A binder for this site on a bacterial DUF35 domain-containing protein faces two chemical demands. The target exposes a β-strand edge, whose backbone needs hydrogen-bond partners, and beside it lies a surface of aliphatic and aromatic side chains bordered by charged residues. A 70-residue minibinder has to match both kinds of surface in a single pose.

Target sequence: MATERPIRAMDPYAEQFWAYTLNKELRFQKCADCGKFRWPPGPTCDQCLSDAFEWATVTGRGKVLSWTTFRRSYFKEYPAPHTVIVLELDEGPLFVSYPVDIDVADLREGMVLSVCWTGGEDQYGAYNLPVFGPSPA

Starting binder sequence: GKKYRIYVDTPEGNFTADAEDDLVIASAISDDGKYILKMYPIFLPGKIIVFKLKDNKPVQDADVWIYEYN

The predicted pose of the binder on its target:
Amino acid sequence: MATERPIRAMDPYAEQFWAYTLNKELRFQKCADCGKFRWPPGPTCDQCLSDAFEWATVTGRGKVLSWTTFRRSYFKEYPAPHTVIVLELDEGPLFVSYPVDIDVADLREGMVLSVCWTGGEDQYGAYNLPVFGPSPA
Amino acid sequence: GKKYRIYVDTPEGNFTADAEDDLVIASAISDDGKYILKMYPIFLPGKIIVFKLKDNKPVQDADVWIYEYN
């Protein structure tokens, strides 16, 4: 029986984000006018309303701000229990991801985690999913 | 559309919220007005994150239960 998986929410800005993941590059839009990094992908800066941006590679490090554990989920694509983390990346943007190789009981605010990659596929094709775990030694 | 009842437990307390189908791409405010649940739609369906309304900080260590209304 196939495991139900979520589908990427694709638009032209999201498409570019996911295209970079094929090379295991984590890139975010950086406003060309005010320099603010933003996520999720979109047409305008949420600080200065500029539509000018570039895709900038980030370090792939972040600090845990919070985590949420779904104990009962209505969405079959996200079987319970599962845990989602919010990170503040070194460059400033918030990023929502999954913890890997770390027990939920050990999560704490300010913990530094690093991006790693797990493969995925949906109707749009193959992709690499950025997930976060303990930094390499 | 469909409606959902959401229960949230945090180390500092618990709260509830009601949401409609548009929660997939929108947000919902808790019944007590102290929290907002935001949807992050990189995937469909999106991921729900809980924030405190007073300072817009994410809530740590939240447990969430989602029920569909009949």

In the starting design, binder strand 5 and the loop leading into it run along target residues W67 to R72. Binder strand 4 lies against target F70, V84, V86 and V96, and the preceding loop reaches target W18 and W39. All structures here are computed, so every effect on binding is a prediction rather than a measurement. Substitutions always refer to the binder, and each mutant is built on the running best and compared with it.

## Mutant 1: Q60Y+V64M

Q60Y+V64M gives a far lower predicted affinity than the starting design. Binder Q60, in the loop before strand 5, originally touches target S66 and W67 and hydrogen-bonds to E109. Binder V64, in strand 5, rests against target T68 and F70 while pairing with the target backbone. The mutant has no reliable modeled pose. Larger side chains may crowd the paired strands, but the two effects cannot be separated, and neither substitution is kept.

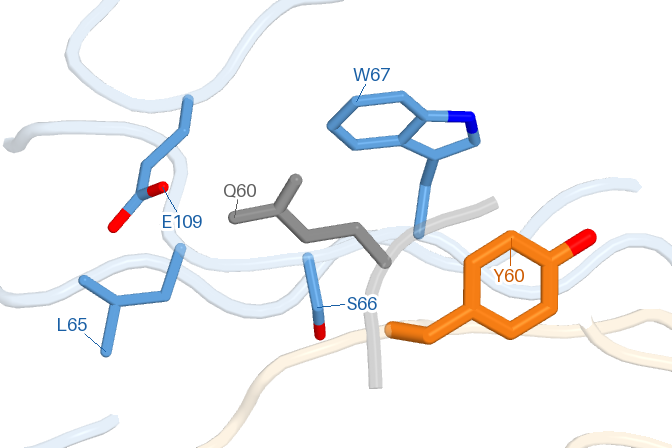
Q60Y laid onto the earlier pose, with the old side chain in gray, the new one in orange, and target L65, S66, W67 and E109 in blue. Only one of the repeated predictions is pictured each time, with dashes for its possible hydrogen bonds; the text goes by what most predictions agree on, which may be fewer bonds.

## Mutant 2: K47M

With K47M, predicted affinity is higher. The lysine in strand 4 hydrogen-bonds to target Y78 and Y98 and touches V84. Methionine gives up those bonds and settles against target V84, V96, S97 and Y98. An uncharged, flexible side chain probably suits this largely nonpolar patch better than a charge that is costly to remove from water. The gain comes even though binder F43 loses contact with target P6, R8 and Y127. This mutant becomes the running best.

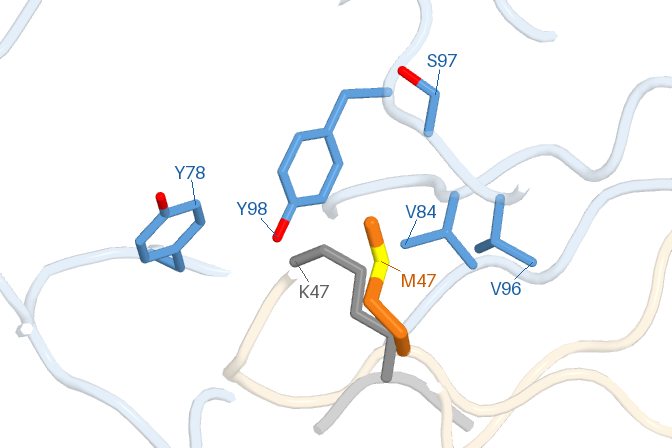
K47M with target Y78, V84, V96, S97 and Y98.

## Mutant 3: G46V+Q60R

Predicted affinity is lower for G46V+Q60R. Binder loop residue G46 makes a backbone hydrogen bond to target Y74, whereas valine only grazes target F70 and F75. At binder position 60, arginine forms a salt bridge with target E109 but loses glutamine's contact with target S66 and its hydrogen bond to the L65 backbone. The salt bridge and new backbone bonds from binder L44 to target Y78 and Y98 apparently fail to cover the cost. Either substitution could be responsible, and both are dropped.

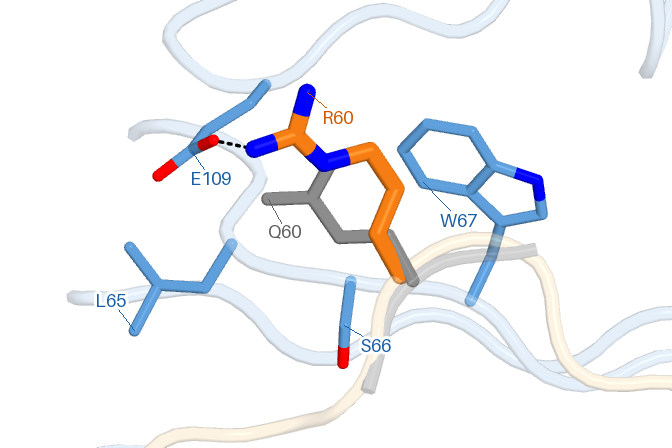
Q60R with target L65, S66, W67 and E109.

## Mutant 4: I42E

I42E leaves predicted affinity about the same. Isoleucine at this loop position touches target W39 and P41, while glutamate lies against target P40. Exchanging a hydrocarbon for a charge so cheaply suggests that the position stays partly exposed to water. The running best is unchanged.

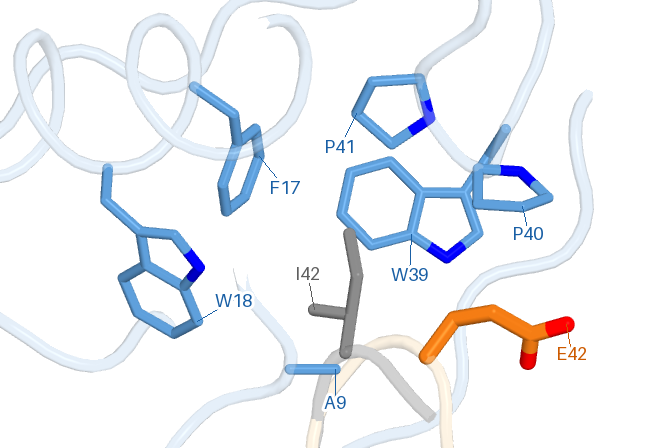
I42E with target A9, F17, W18, W39, P40 and P41.

## Mutant 5: P45K

Predicted affinity holds roughly steady with P45K. The proline, in the loop before strand 4, meets target F75 and Y78, and lysine keeps only the F75 contact. Its methylene groups may partly stand in for the proline ring. The substitution is not carried forward.

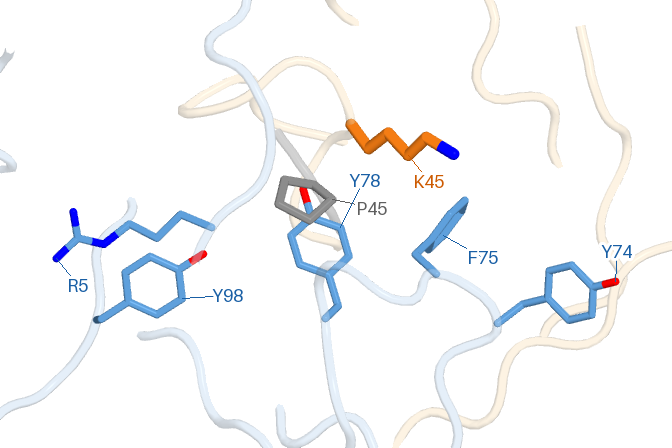
P45K with target R5, Y74, F75, Y78 and Y98.

## Mutant 6: P45D+V50I

P45D+V50I makes little difference to predicted affinity. Aspartate retains proline's contacts with target F75 and Y78 and adds target P6. In strand 4, binder V50 only brushes target T68, and isoleucine finds no consistent partner. Elsewhere, binder F43 loses target W18, and binder M47 loses target S97. These shifts may be minor or may cancel, and neither substitution is kept.

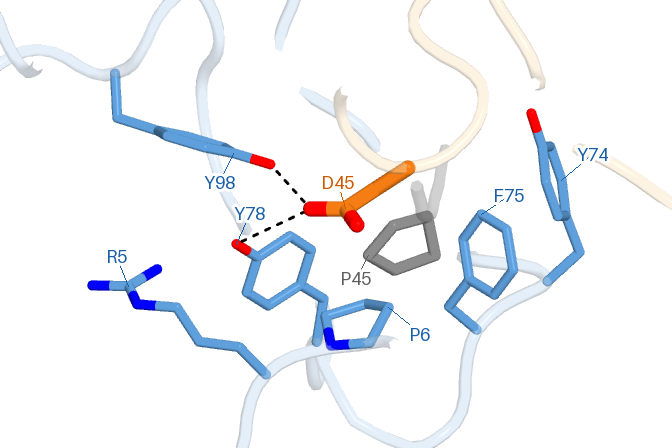
P45D with target R5, P6, Y74, F75, Y78 and Y98.

## Mutant 7: I42V+D61L

For I42V+D61L, predicted affinity is far lower. Valine shortens the binder side chain that touches target W39 and P41. Leucine replaces binder D61, which sits just before strand 5 and holds target W67 through both backbone and side-chain hydrogen bonding. No dependable pose emerges. Leucine's side chain cannot hydrogen-bond, a plausible cause that this pair alone does not establish. Both substitutions are discarded.

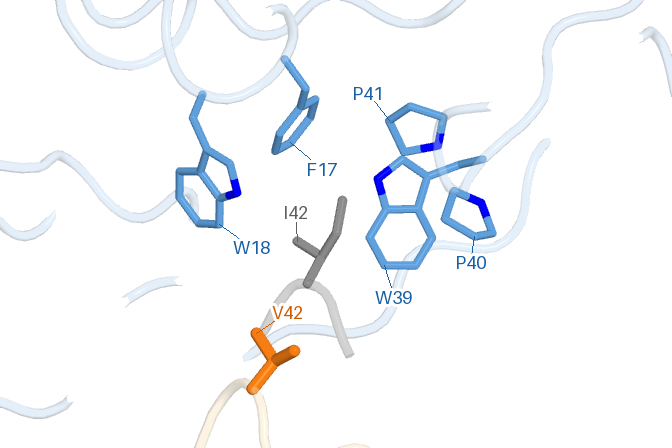
I42V laid onto the earlier pose, with target F17, W18, W39, P40 and P41.

## Mutant 8: D61Y

D61Y alone sends predicted affinity far lower. The binder can no longer be placed with confidence, so tyrosine's contacts are unknown. An aromatic ring might seem a good neighbor for target W67, but it probably cannot reproduce the short hydrogen-bonding reach of aspartate. The running best keeps D61.

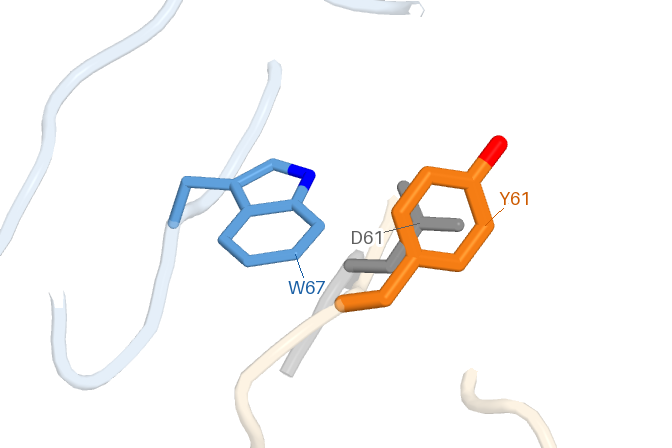
D61Y laid onto the earlier pose, with target W67.

## Mutant 9: V64P

Predicted affinity is much lower with V64P. Valine sits against target T68 and F70, and its backbone pairs with target T69 and R71. Proline has no amide hydrogen to donate and fits poorly within a β-strand, so it likely disrupts this pairing, although the modeled pose is too uncertain to show how. The binder retains V64.

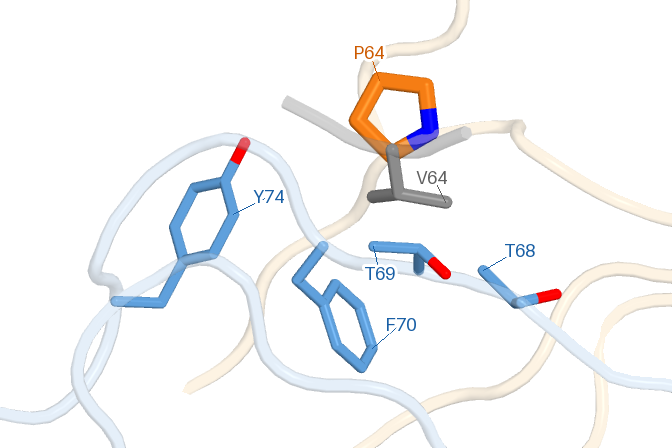
V64P with target T68, T69, F70 and Y74.

## Mutant 10: L23I+I42V

L23I+I42V has about the same predicted affinity as the running best. Binder loop position 23 loses its contact with target Y74, binder position 42 shifts from target W39 and P41 to P40, and binder M47 loses target S97. Since I42V is tolerated here, D61L is the likelier cause of the loss in mutant 7. The pair is not retained.

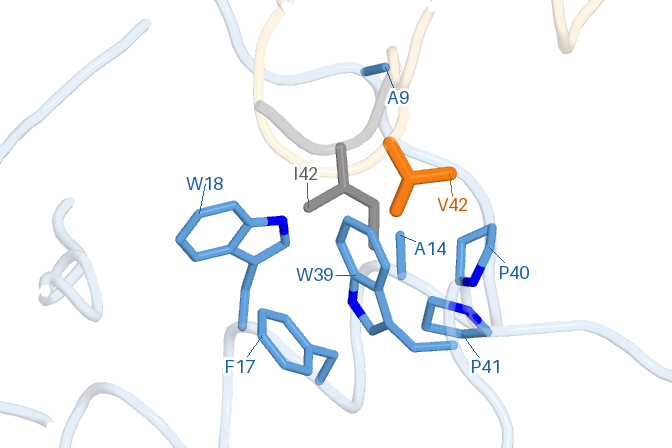
I42V with target A9, A14, F17, W18, W39, P40 and P41.

## Mutant 11: I42T

After I42T, predicted affinity is essentially unchanged. The smaller, more polar threonine leaves target W39 and P41 and only skims target A9 and M10. Isoleucine's packing here therefore seems to contribute little. The running best still carries K47M alone.

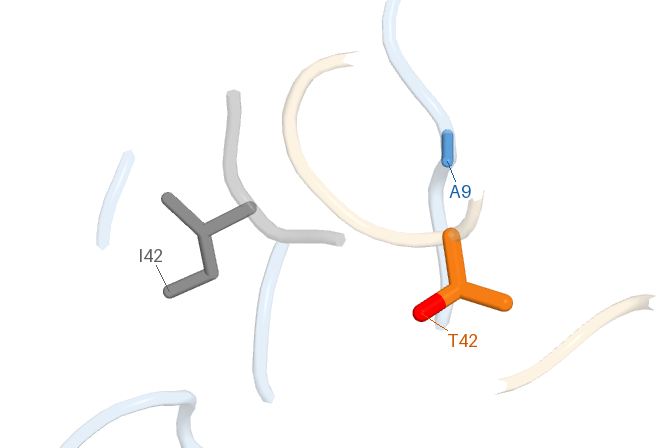
I42T with target A9, the old binder laid onto the new pose.

## Mutant 12: V59H

V59H yields a far lower predicted affinity. Binder V59, in the loop before strand 5, makes only glancing contact with target S66 and W67, and the mutant has no trustworthy pose. The contacts do not explain so large a loss, though histidine might alter the loop's shape. Valine stays.

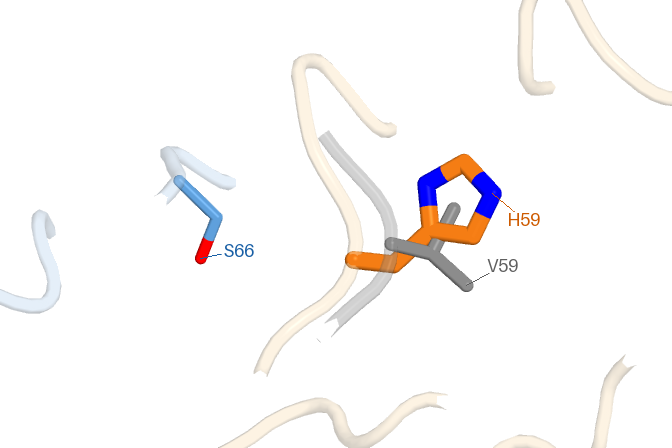
V59H with target S66.

## Mutant 13: D63L+I66N

With D63L+I66N, predicted affinity is much lower. Both positions lie in strand 5, where binder D63 forms a salt bridge with target R71. Binder I66 leans on target F70 and Y74 and makes a backbone hydrogen bond to R72. The mutant removes a complementary charge and puts a polar amide where a hydrocarbon met aromatic rings. Either could do the damage, and there is no reliable pose to inspect. Neither is kept.

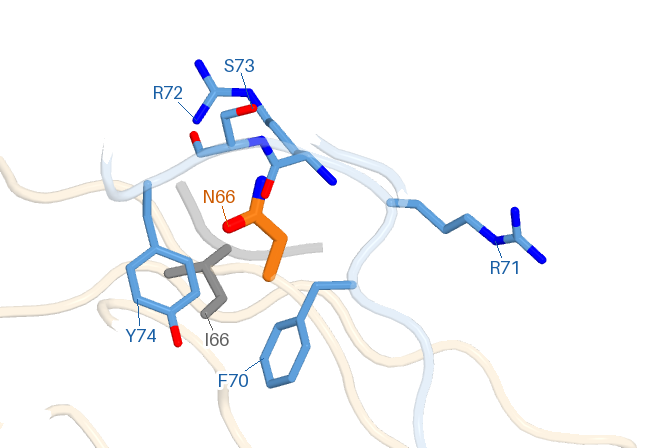
I66N laid onto the earlier pose, with target F70, R71, R72, S73 and Y74.

## Mutant 14: I48G

I48G gives a higher predicted affinity. Isoleucine in strand 4 presses against target F70, while glycine only lightly meets target T68, F70 and V84. New contacts appear elsewhere: binder I49 reaches target I85, the backbone of binder V50 hydrogen-bonds to target T68, and binder P58 touches target V86. Removing the side chain probably lets the strand move closer, outweighing glycine's usual cost in a β-sheet. The running best now carries K47M+I48G.

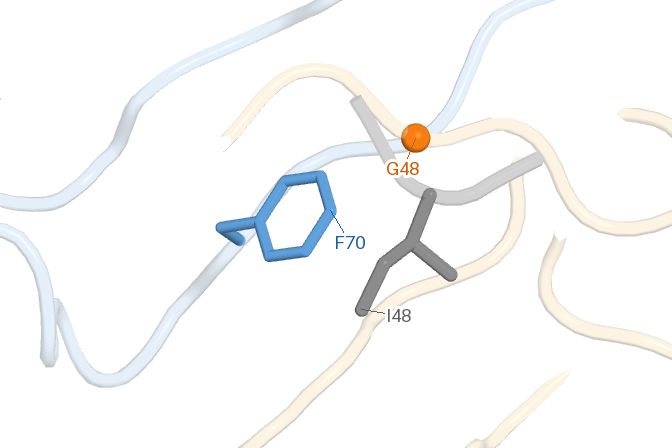
I48G with target F70.

## Mutant 15: D61A

Predicted affinity is far lower for D61A. Alanine could in principle keep the backbone pairing with target W67, but it lacks the carboxylate, and no convincing pose results. A small side chain thus fares as poorly as leucine and tyrosine, which points to the loss of aspartate's polar interaction more than to crowding. The substitution is dropped.

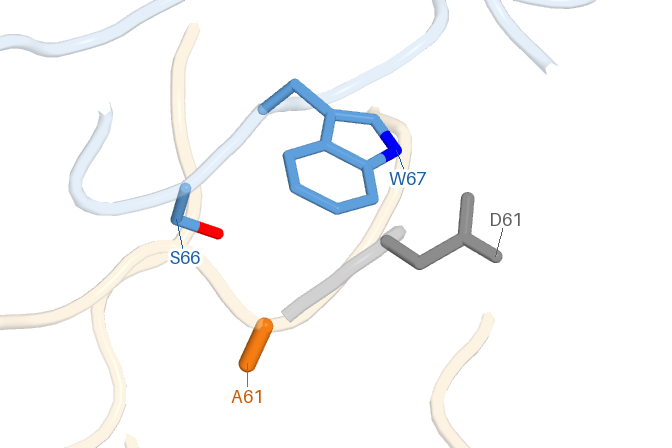
D61A laid onto the earlier pose, with target S66 and W67.

## Mutant 16: I42E+Q60P

I42E+Q60P brings a higher predicted affinity. In the running best, binder I42 touches target A14 and P40 and makes a backbone hydrogen bond to W18. Glutamate keeps only the P40 contact. Proline at binder position 60 gives up the hydrogen bond to the target L65 backbone but extends its packing from target S66 to W67 and E109, while binder P58 loses target V86.

Proline may stiffen the loop in a shape that suits the strand edge. I42E was neutral in mutant 4, making Q60P the likelier contributor, but the background differs and Q60P is never tested alone. Both are kept.

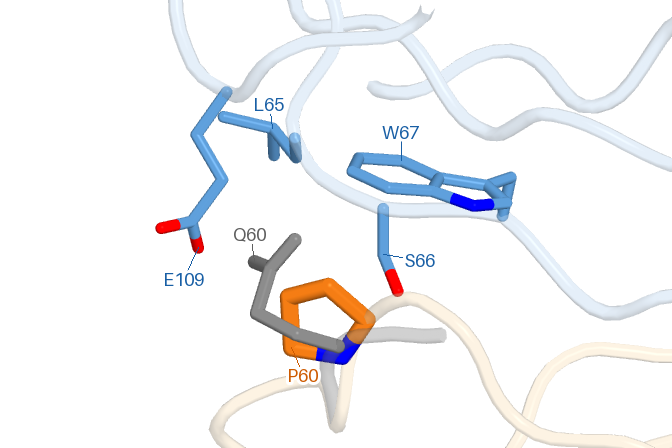
Q60P with target L65, S66, W67 and E109.

## The resulting design

The best design overall carries I42E+K47M+I48G+Q60P, and its predicted affinity is far higher than that of the start. Its interface is modeled with confidence.

Final binder sequence: GKKYRIYVDTPEGNFTADAEDDLVIASAISDDGKYILKMYPEFLPGMGIVFKLKDNKPVPDADVWIYEYN

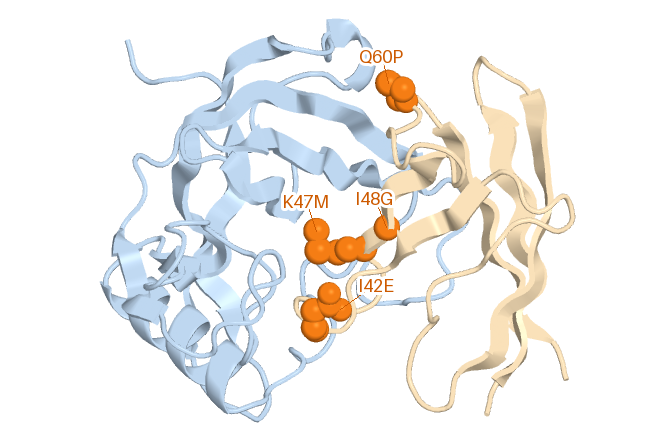
The whole final complex, with the target in pale blue, the binder in pale orange and the side chains that differ from the start as orange spheres.

## What this target wants from a binder

The predictions favor intact backbone pairing along target W67 to R72, with aspartate at binder position 61 and a strand-compatible residue such as valine at 64. They also favor keeping binder V59, along with the acidic D63 opposite target R71 and the nonpolar I66 against target F70 and Y74, although those last two were changed only together. Proline appears to suit binder position 60.

On binder strand 4, the favored pattern is a flexible nonpolar side chain at 47 and glycine at 48, which seems to help I49 lie across target V84 to V86. Binder Y40 and F43 add aromatic packing around target W39, though neither was varied. Binder positions 42 and 45 are permissive and accept charged residues.

The predictions argue against replacing binder D61, placing proline at 64 or histidine at 59, and removing the charge at 63 together with the hydrophobic side chain at 66. They also disfavor Q60Y+V64M and G46V+Q60R, both of which add bulk at the interface.